Our target is a bacterial DUF3253 domain-containing protein. The site we are looking at is built mostly from loops, with some help from helices and strands, and it displays several arginines alongside threonines, prolines and a tryptophan.

Here is the target sequence: MTALKPTDAQLRDALLAKAAARRPGTTFCPSEVARDLAADWRPLMEPLRHAARELARDGRLRVTQKGGPLDAEVPWQGPIRLSLA

And here is the starting design, a minibinder of 65 residues: QFSAKTLEAMLDALDDLFLKMFDLLDKQNLSGKERKKIEKKIINTYDYYQKRFQKREEKALEAEQ

Computed backbone of the complex, before any changes:
Amino acid sequence: MTALKPTDAQLRDALLAKAAARRPGTTFCPSEVARDLAADWRPLMEPLRHAARELARDGRLRVTQKGGPLDAEVPWQGPIRLSLA
Amino acid sequence: QFSAKTLEAMLDALDDLFLKMFDLLDKQNLSGKERKKIEKKIINTYDYYQKRFQKREEKALEAEQ
């Protein structure tokens, strides 16, 4: 089942809510947020990565890959994990 | 005993595998019923391991404080 497409603002808010609900320093995958928002969640993955980059640029989220930090200003390839900055 | 950093890397690898399994499933010629069954198994397996590694990540972070 396909739901209405969330706006970029709704995606940012959902990411921040997930981050705020986690224990400090613990990470989550954007797919957890996508799955919360829609049954057909896979199309939300790229919009959520975009929202995560914006939040990282604003200093609101920390983005890691393979246990190391990623710079919001470089291209990200492969899965990422997120936490509250 | 794994560090929080190592556990994050393991979770990252699990995420990668999870998403790749869905990409492979898209290439199969399955009925909607068959696809749903396999999707559910993939999700349940991912959730099982993700929760276990997440719990260890939390414990490792507490121990590293």

The binder lays two helices across the site. Each step makes a few changes to the best design so far, which we call the baseline. All the structures and effects come from computational assessment of the interface, with nothing measured at the bench.

We begin with Q54D/R56E/E57K, which is predicted to be harmless but no help. The binder's Asp54 turns a hydrogen bond with the target's Arg22 into a salt bridge. Meanwhile Lys57 gives up the glutamate's contacts with target Thr26 and Thr27 and bonds to the backbone of Gly25, and binder position 56 has no lasting partner either way. Gains and losses may cancel, and we keep the starting design.

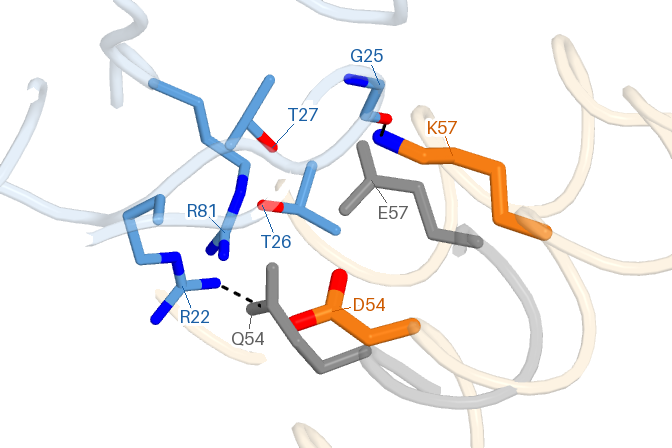
E57K and Q54D near target Arg22, Gly25 and Thr27, with old side chains in gray, new ones in orange and target residues in blue. These views use one predicted model apiece and draw its polar contacts as dashes; a bond that most other predictions lack is treated as absent in the text.

Next, D15L/E58D is predicted to weaken binding severely. The binder's Asp15 normally rests against target Cys29 and pairs with Arg81, while its Glu58 pairs with target Arg23. Leucine removes the charge at one position, and aspartate shortens the reach at the other. Either could matter, but the variant cannot be placed reliably, so we have no new contacts to inspect.

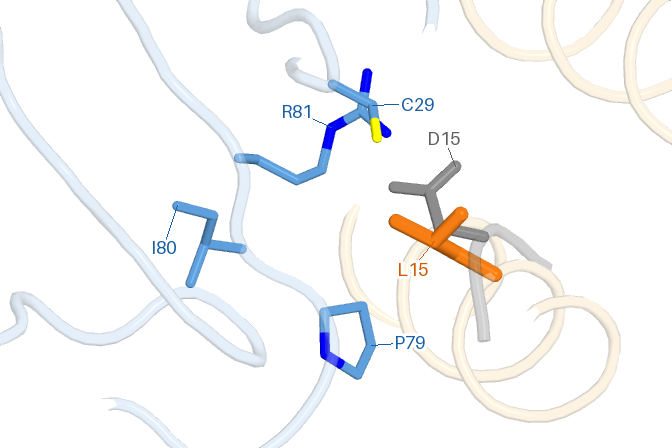
D15L beside the target's Cys29, Pro79 and Arg81.

With L11V/D26E/Q54M, the design is far less likely to bind, by the model. In the baseline, these binder positions meet the target's Arg81, Arg42 and Arg22, respectively. The changes shrink a packing side chain, lengthen an acid and remove a hydrogen-bonding amide. No trustworthy complex emerges to tell us which is responsible.

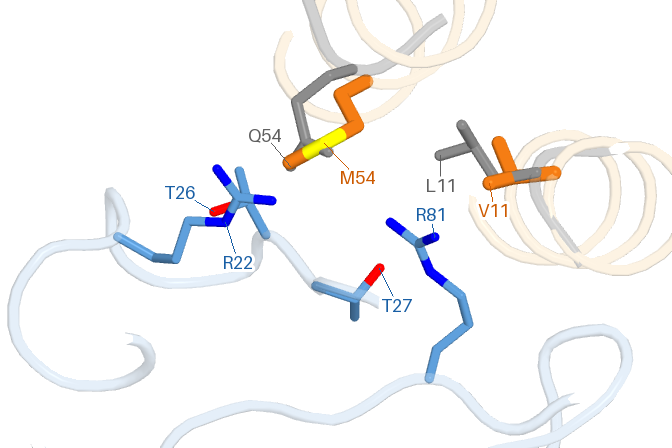
Q54M and L11V, with target Arg22, Thr26, Thr27 and Arg81.

A9E/Q54I is computed to be about neutral. The binder's Glu9 leans on target Lys66, as alanine does, and its Ile54 exchanges the hydrogen bond to target Arg22 for packing against Thr26. Elsewhere, hydrogen bonds to the target's Thr27 disappear while others form to Lys66 and Arg81. The bond to Arg22 thus seems replaceable in this setting, but the baseline stays.

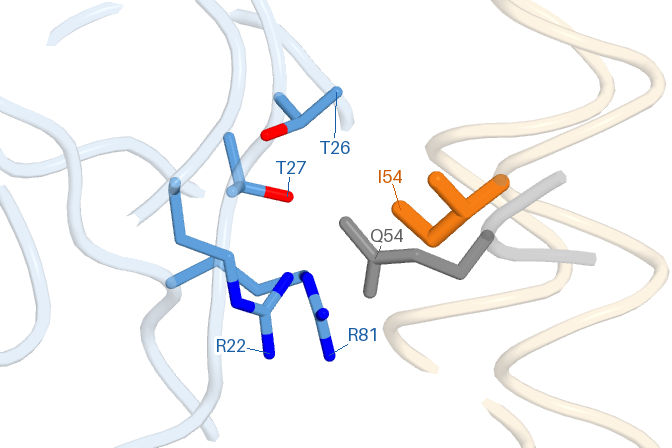
Q54I among the target's Arg22, Thr26 and Thr27.

Now take D47H/E57R/E62M, which is predicted to destabilize the complex greatly. The binder loses the acids that pair with target Arg35 and Arg23, along with the glutamate that bonds to target Thr27. The model finds no convincing arrangement. Plausibly, this much movement toward positive charge suits an arginine-rich surface poorly.

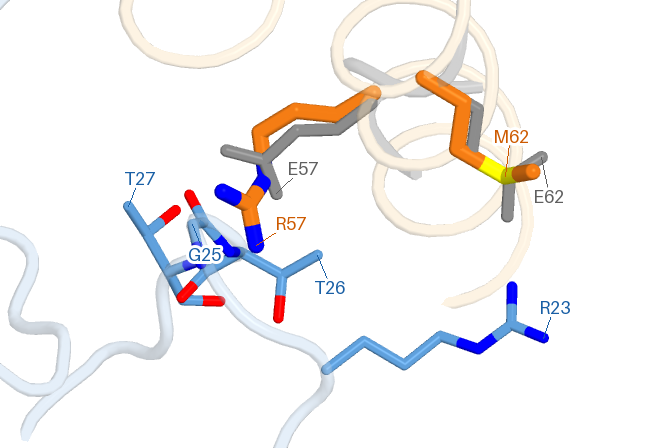
E57R and E62M, laid onto the earlier design's pose, near target Arg23, Gly25, Thr26 and Thr27.

The pair E8R/D15Y is computed to be strongly unfavorable. Arginine replaces a binder glutamate lying against target Thr27, and a bulky ring replaces the aspartate paired with target Arg81. The new contacts are too uncertain to read. Both steps that remove the binder's Asp15 fare badly, which suggests that it matters, although neither changes it alone.

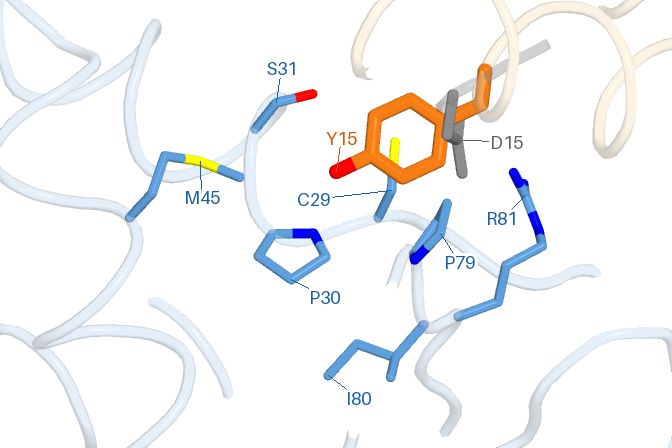
D15Y with the target's Cys29, Ser31, Pro79 and Arg81.

Then comes A9I/F22L, and it is predicted to strengthen binding. The partners stay the same: binder position 9 touches target Lys66, and position 22 sits against target Trp41 and Arg42. Isoleucine may offer more surface to the lysine's hydrocarbon stem, and leucine may fit more comfortably than a rigid ring. We cannot divide the credit, and both changes enter the new baseline.

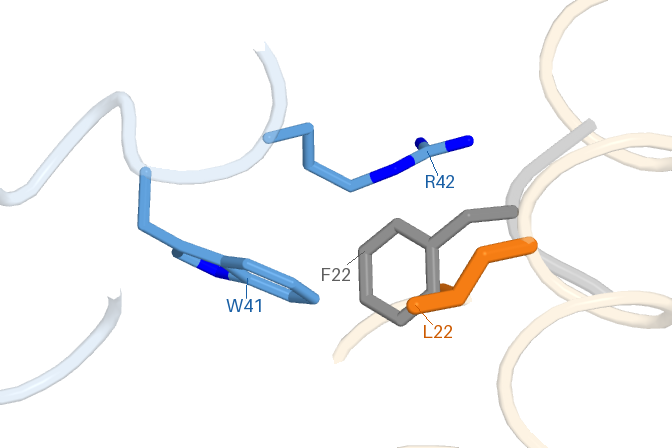
F22L next to the target's Trp41 and Arg42.

On that baseline, L11Y/D16M/E62N is predicted to be very harmful. The binder's Tyr11 and Met16 still meet target Arg81 and Pro79, while its Asn62 reduces the salt bridge with target Arg23 to a hydrogen bond. Nearby, binder Glu8 loses target Thr27 and Thr64, and binder Ile9 loses Lys66. Perhaps the larger side chains disturb how the first helix is seated.

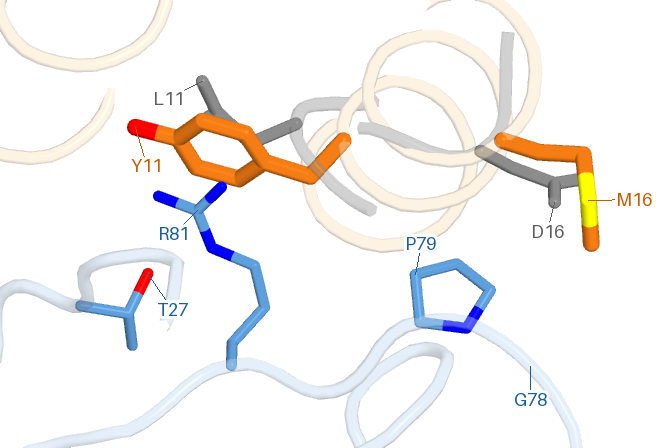
L11Y and D16M alongside target Thr27, Pro79 and Arg81.

E8D/L11E makes the design less likely to bind, by the model. Yet both new acids form salt bridges with target Arg81, and Asp8 hydrogen-bonds to target Thr27 and Thr64. What goes missing is the longer glutamate's packing against the target's Thr27 and Gly67. That loss, or the cost of crowding acids together, may outweigh the added charge pairing.

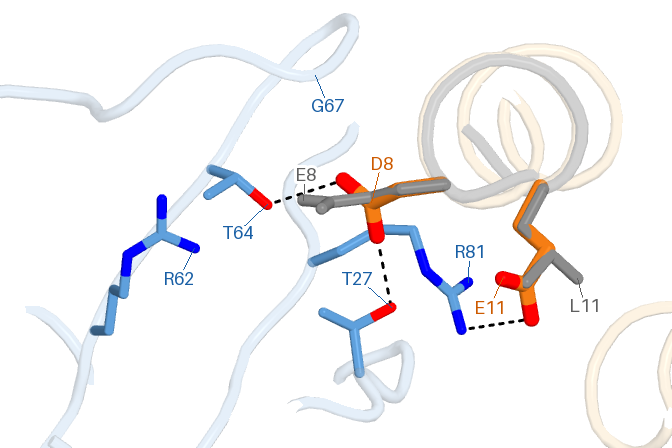
E8D and L11E, with the target's Thr27, Thr64, Gly67 and Arg81.

Over on the second helix, E58H/E62G is predicted to weaken binding. Both of these binder glutamates form salt bridges with target Arg23. Histidine keeps the packing and offers a hydrogen bond, whereas glycine makes no lasting contact. The cost may come from leaving that arginine without an acidic partner, or from glycine's tendency to loosen a helix.

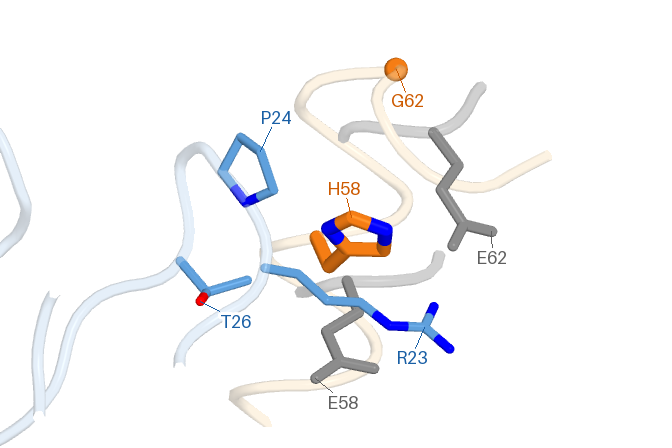
E58H and E62G near target Arg23, Pro24 and Thr26.

For L22R/D26W/E58S, the computed effect is highly unfavorable. Think about the target's Arg42, which has binder Leu22 against it and binder Asp26 balancing its charge. It is now offered another arginine and a large ring, while serine removes an acid facing target Arg23. A charge mismatch is a reasonable guess, though there is no dependable structure to check.

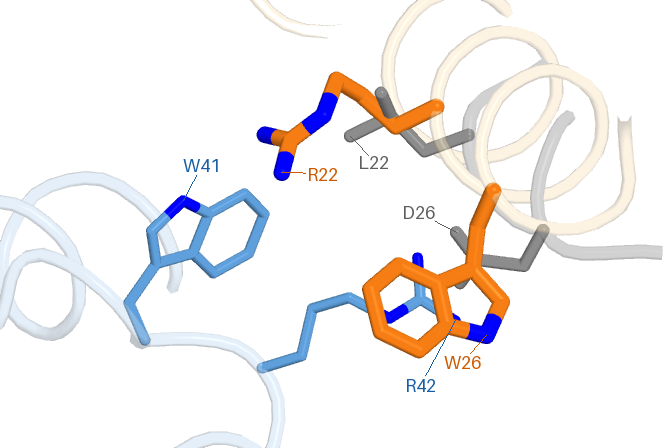
L22R and D26W beside target Trp41 and Arg42.

L11R/E62Q leaves predicted binding about where it is. The binder's Arg11 still lies against target Arg81, despite the like charges there and at Arg22, and its Gln62 lets go of target Arg23. New packing by binder Asp12 and Asp15 may compensate. The salt bridge from position 62 appears dispensable here, but we carry neither change forward.

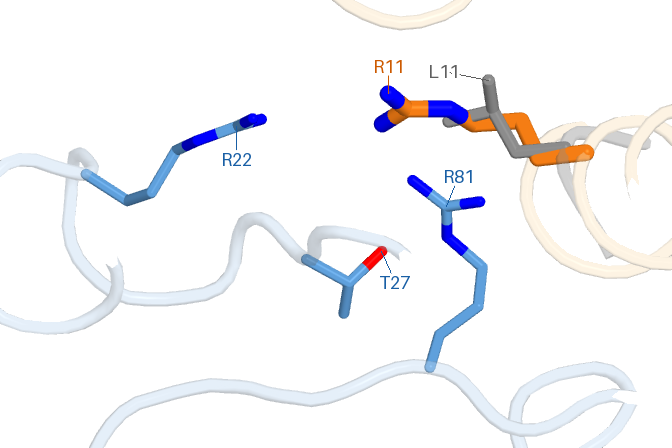
L11R with the target's Arg22, Thr27 and Arg81.

We turn to F18R/I43V/E57M, which is predicted to stabilize the complex. At binder position 18, packing against target Trp41 gives way to a hydrogen bond with Ser31, even though the target's Arg35 is close. The binder's Val43 only grazes the target, and its Met57 stays against target Thr26 while dropping the bonds to Thr27. The new polar contact may help, but no change is isolated. All three join the baseline.

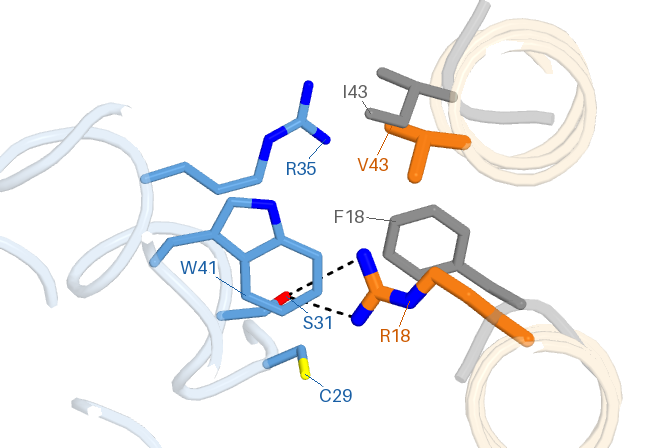
F18R and I43V near target Ser31, Arg35 and Trp41.

From there, L22Y/E58L is much less likely to bind, by the model. A larger, polar ring replaces the binder's leucine against target Trp41 and Arg42, and a hydrophobic side chain replaces its glutamate beside target Arg23. The variant has no reliable placement, so crowding at one end and lost charge attraction at the other remain possibilities.

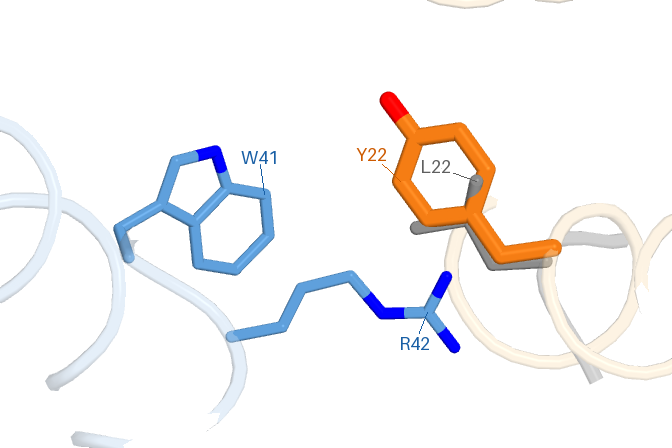
L22Y alongside the target's Trp41 and Arg42.

D47Y/E62H is predicted to weaken binding sharply. The binder's Tyr47 merely brushes target Arg35, where aspartate makes a salt bridge, and its His62 does not hold target Arg23. The whole binder shifts, losing packing against target Arg42 and the hydrogen bond to Arg22. Since glutamine is tolerated at position 62 in an earlier step, suspicion falls mainly on losing Asp47.

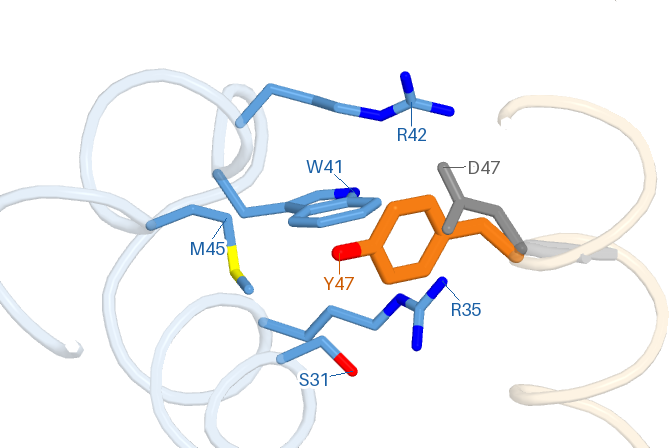
D47Y, with the old binder laid onto the new pose, near target Arg35, Trp41 and Arg42.

Our next step, I9S/L19S/Q50K, is computed to be very unfavorable. All three original binder residues touch the target only lightly. The new Lys50 pairs with target Glu32 but also approaches Arg22, which loses its hydrogen bond from binder Gln54. Repulsion may be at work, and the serines may also support the first helix less well.

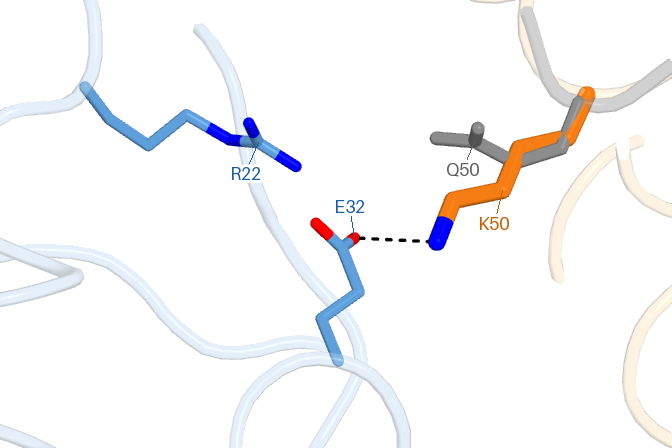
Q50K with the target's Arg22 and Glu32.

What about D26K/Q54E? It is predicted to destabilize the complex severely. Lysine reverses the binder's charge opposite target Arg42, and glutamate replaces the amide bonded to target Arg22. The reversal looks like the natural culprit, but without a credible bound structure we cannot clear the glutamate.

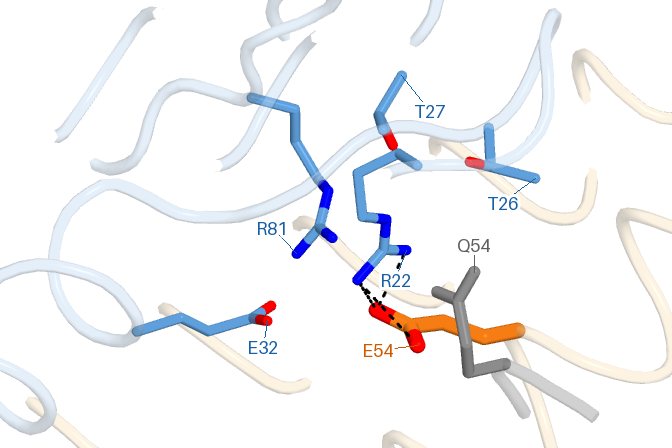
Q54E among target Arg22, Thr26, Glu32 and Arg81.

L22I/N29G/Q54E is predicted to be very harmful as well. Isoleucine moves the side-chain branch facing target Trp41 and Arg42, and glycine alters a binder loop position with no regular target partner. Again the placement is uncertain. The recurrence of Q54E makes it suspect, although aspartate is tolerated there earlier, so negative charge alone is an incomplete explanation.

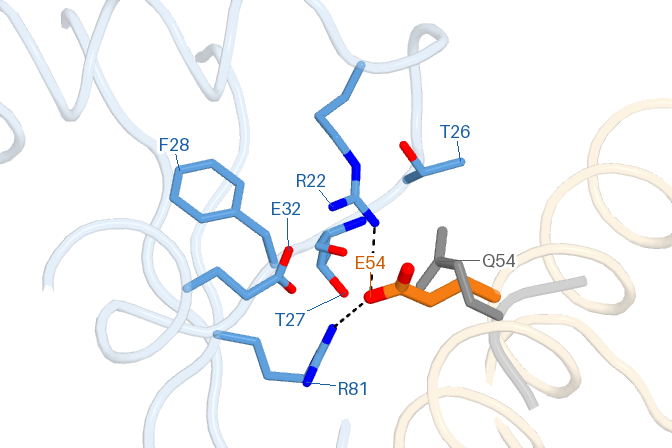
Q54E near the target's Arg22, Thr27, Phe28 and Glu32.

Now consider E34K/R35K, which is predicted to be helpful. Both positions are on the binder's second helix, and neither holds a persistent contact with the target in the baseline or in the variant. The contacts do not explain this gain. We carry both changes forward.

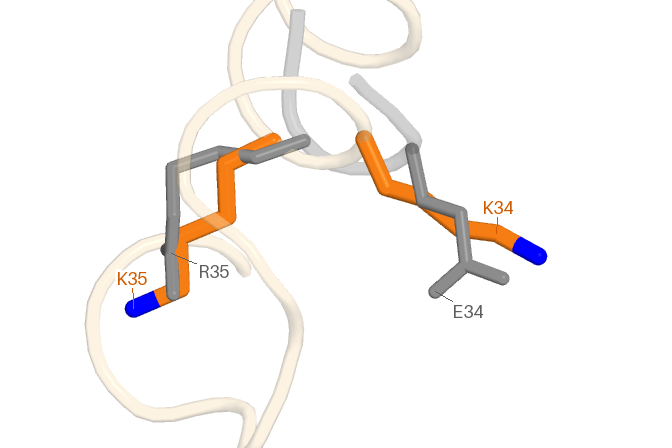
E34K and R35K on the binder, with no target residue close enough to be drawn.

That gives us the best design overall, carrying A9I/F18R/F22L/E34K/R35K/I43V/E57M. By the model, it is far more likely to bind than the starting design, and its interface is predicted with confidence.

Here is its sequence: QFSAKTLEIMLDALDDLRLKMLDLLDKQNLSGKKKKKIEKKIVNTYDYYQKRFQKRMEKALEAEQ

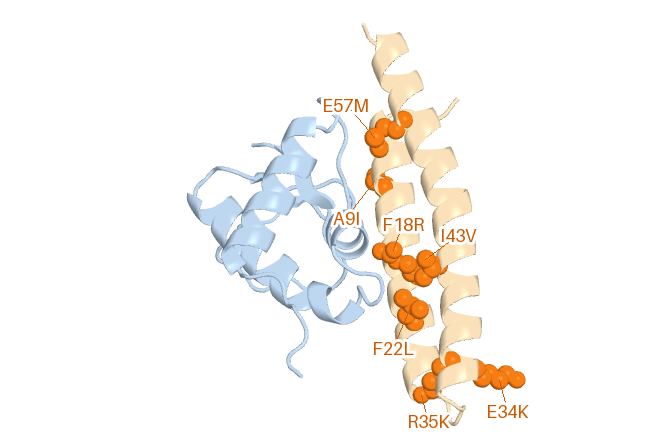
The whole final complex, with the target in pale blue, the binder in pale orange and the side chains that differ from the start as orange spheres.

So what does this target want from a binder? Bearing in mind that the changes always come in groups, the predictions favor well-placed acids facing its arginines: binder Asp15 for target Arg81, Asp26 for target Arg42, and Asp47 for target Arg35. The binder's Glu8 also reaches Arg81, and its Asp12 bonds to the backbone of target Lys66. Near target Arg23, the predictions favor keeping binder Glu58, while Glu62 looks more negotiable.

Around those charges, they favor moderately sized hydrophobic side chains on the binder: Leu22 against target Trp41 and Arg42, Leu11 against target Arg81, and Met57 against target Thr26. The binder's Arg18 and Gln54 supply hydrogen bonds to the target's Ser31 and Arg22.

The predictions argue against replacing the binder's aspartates at 15, 26 and 47, and they counsel caution with a ring or a charge at 22, lysine at 50 and glutamate at 54. Nor do they reward every extra salt bridge. What they favor is charge pairing that leaves the surrounding packing intact.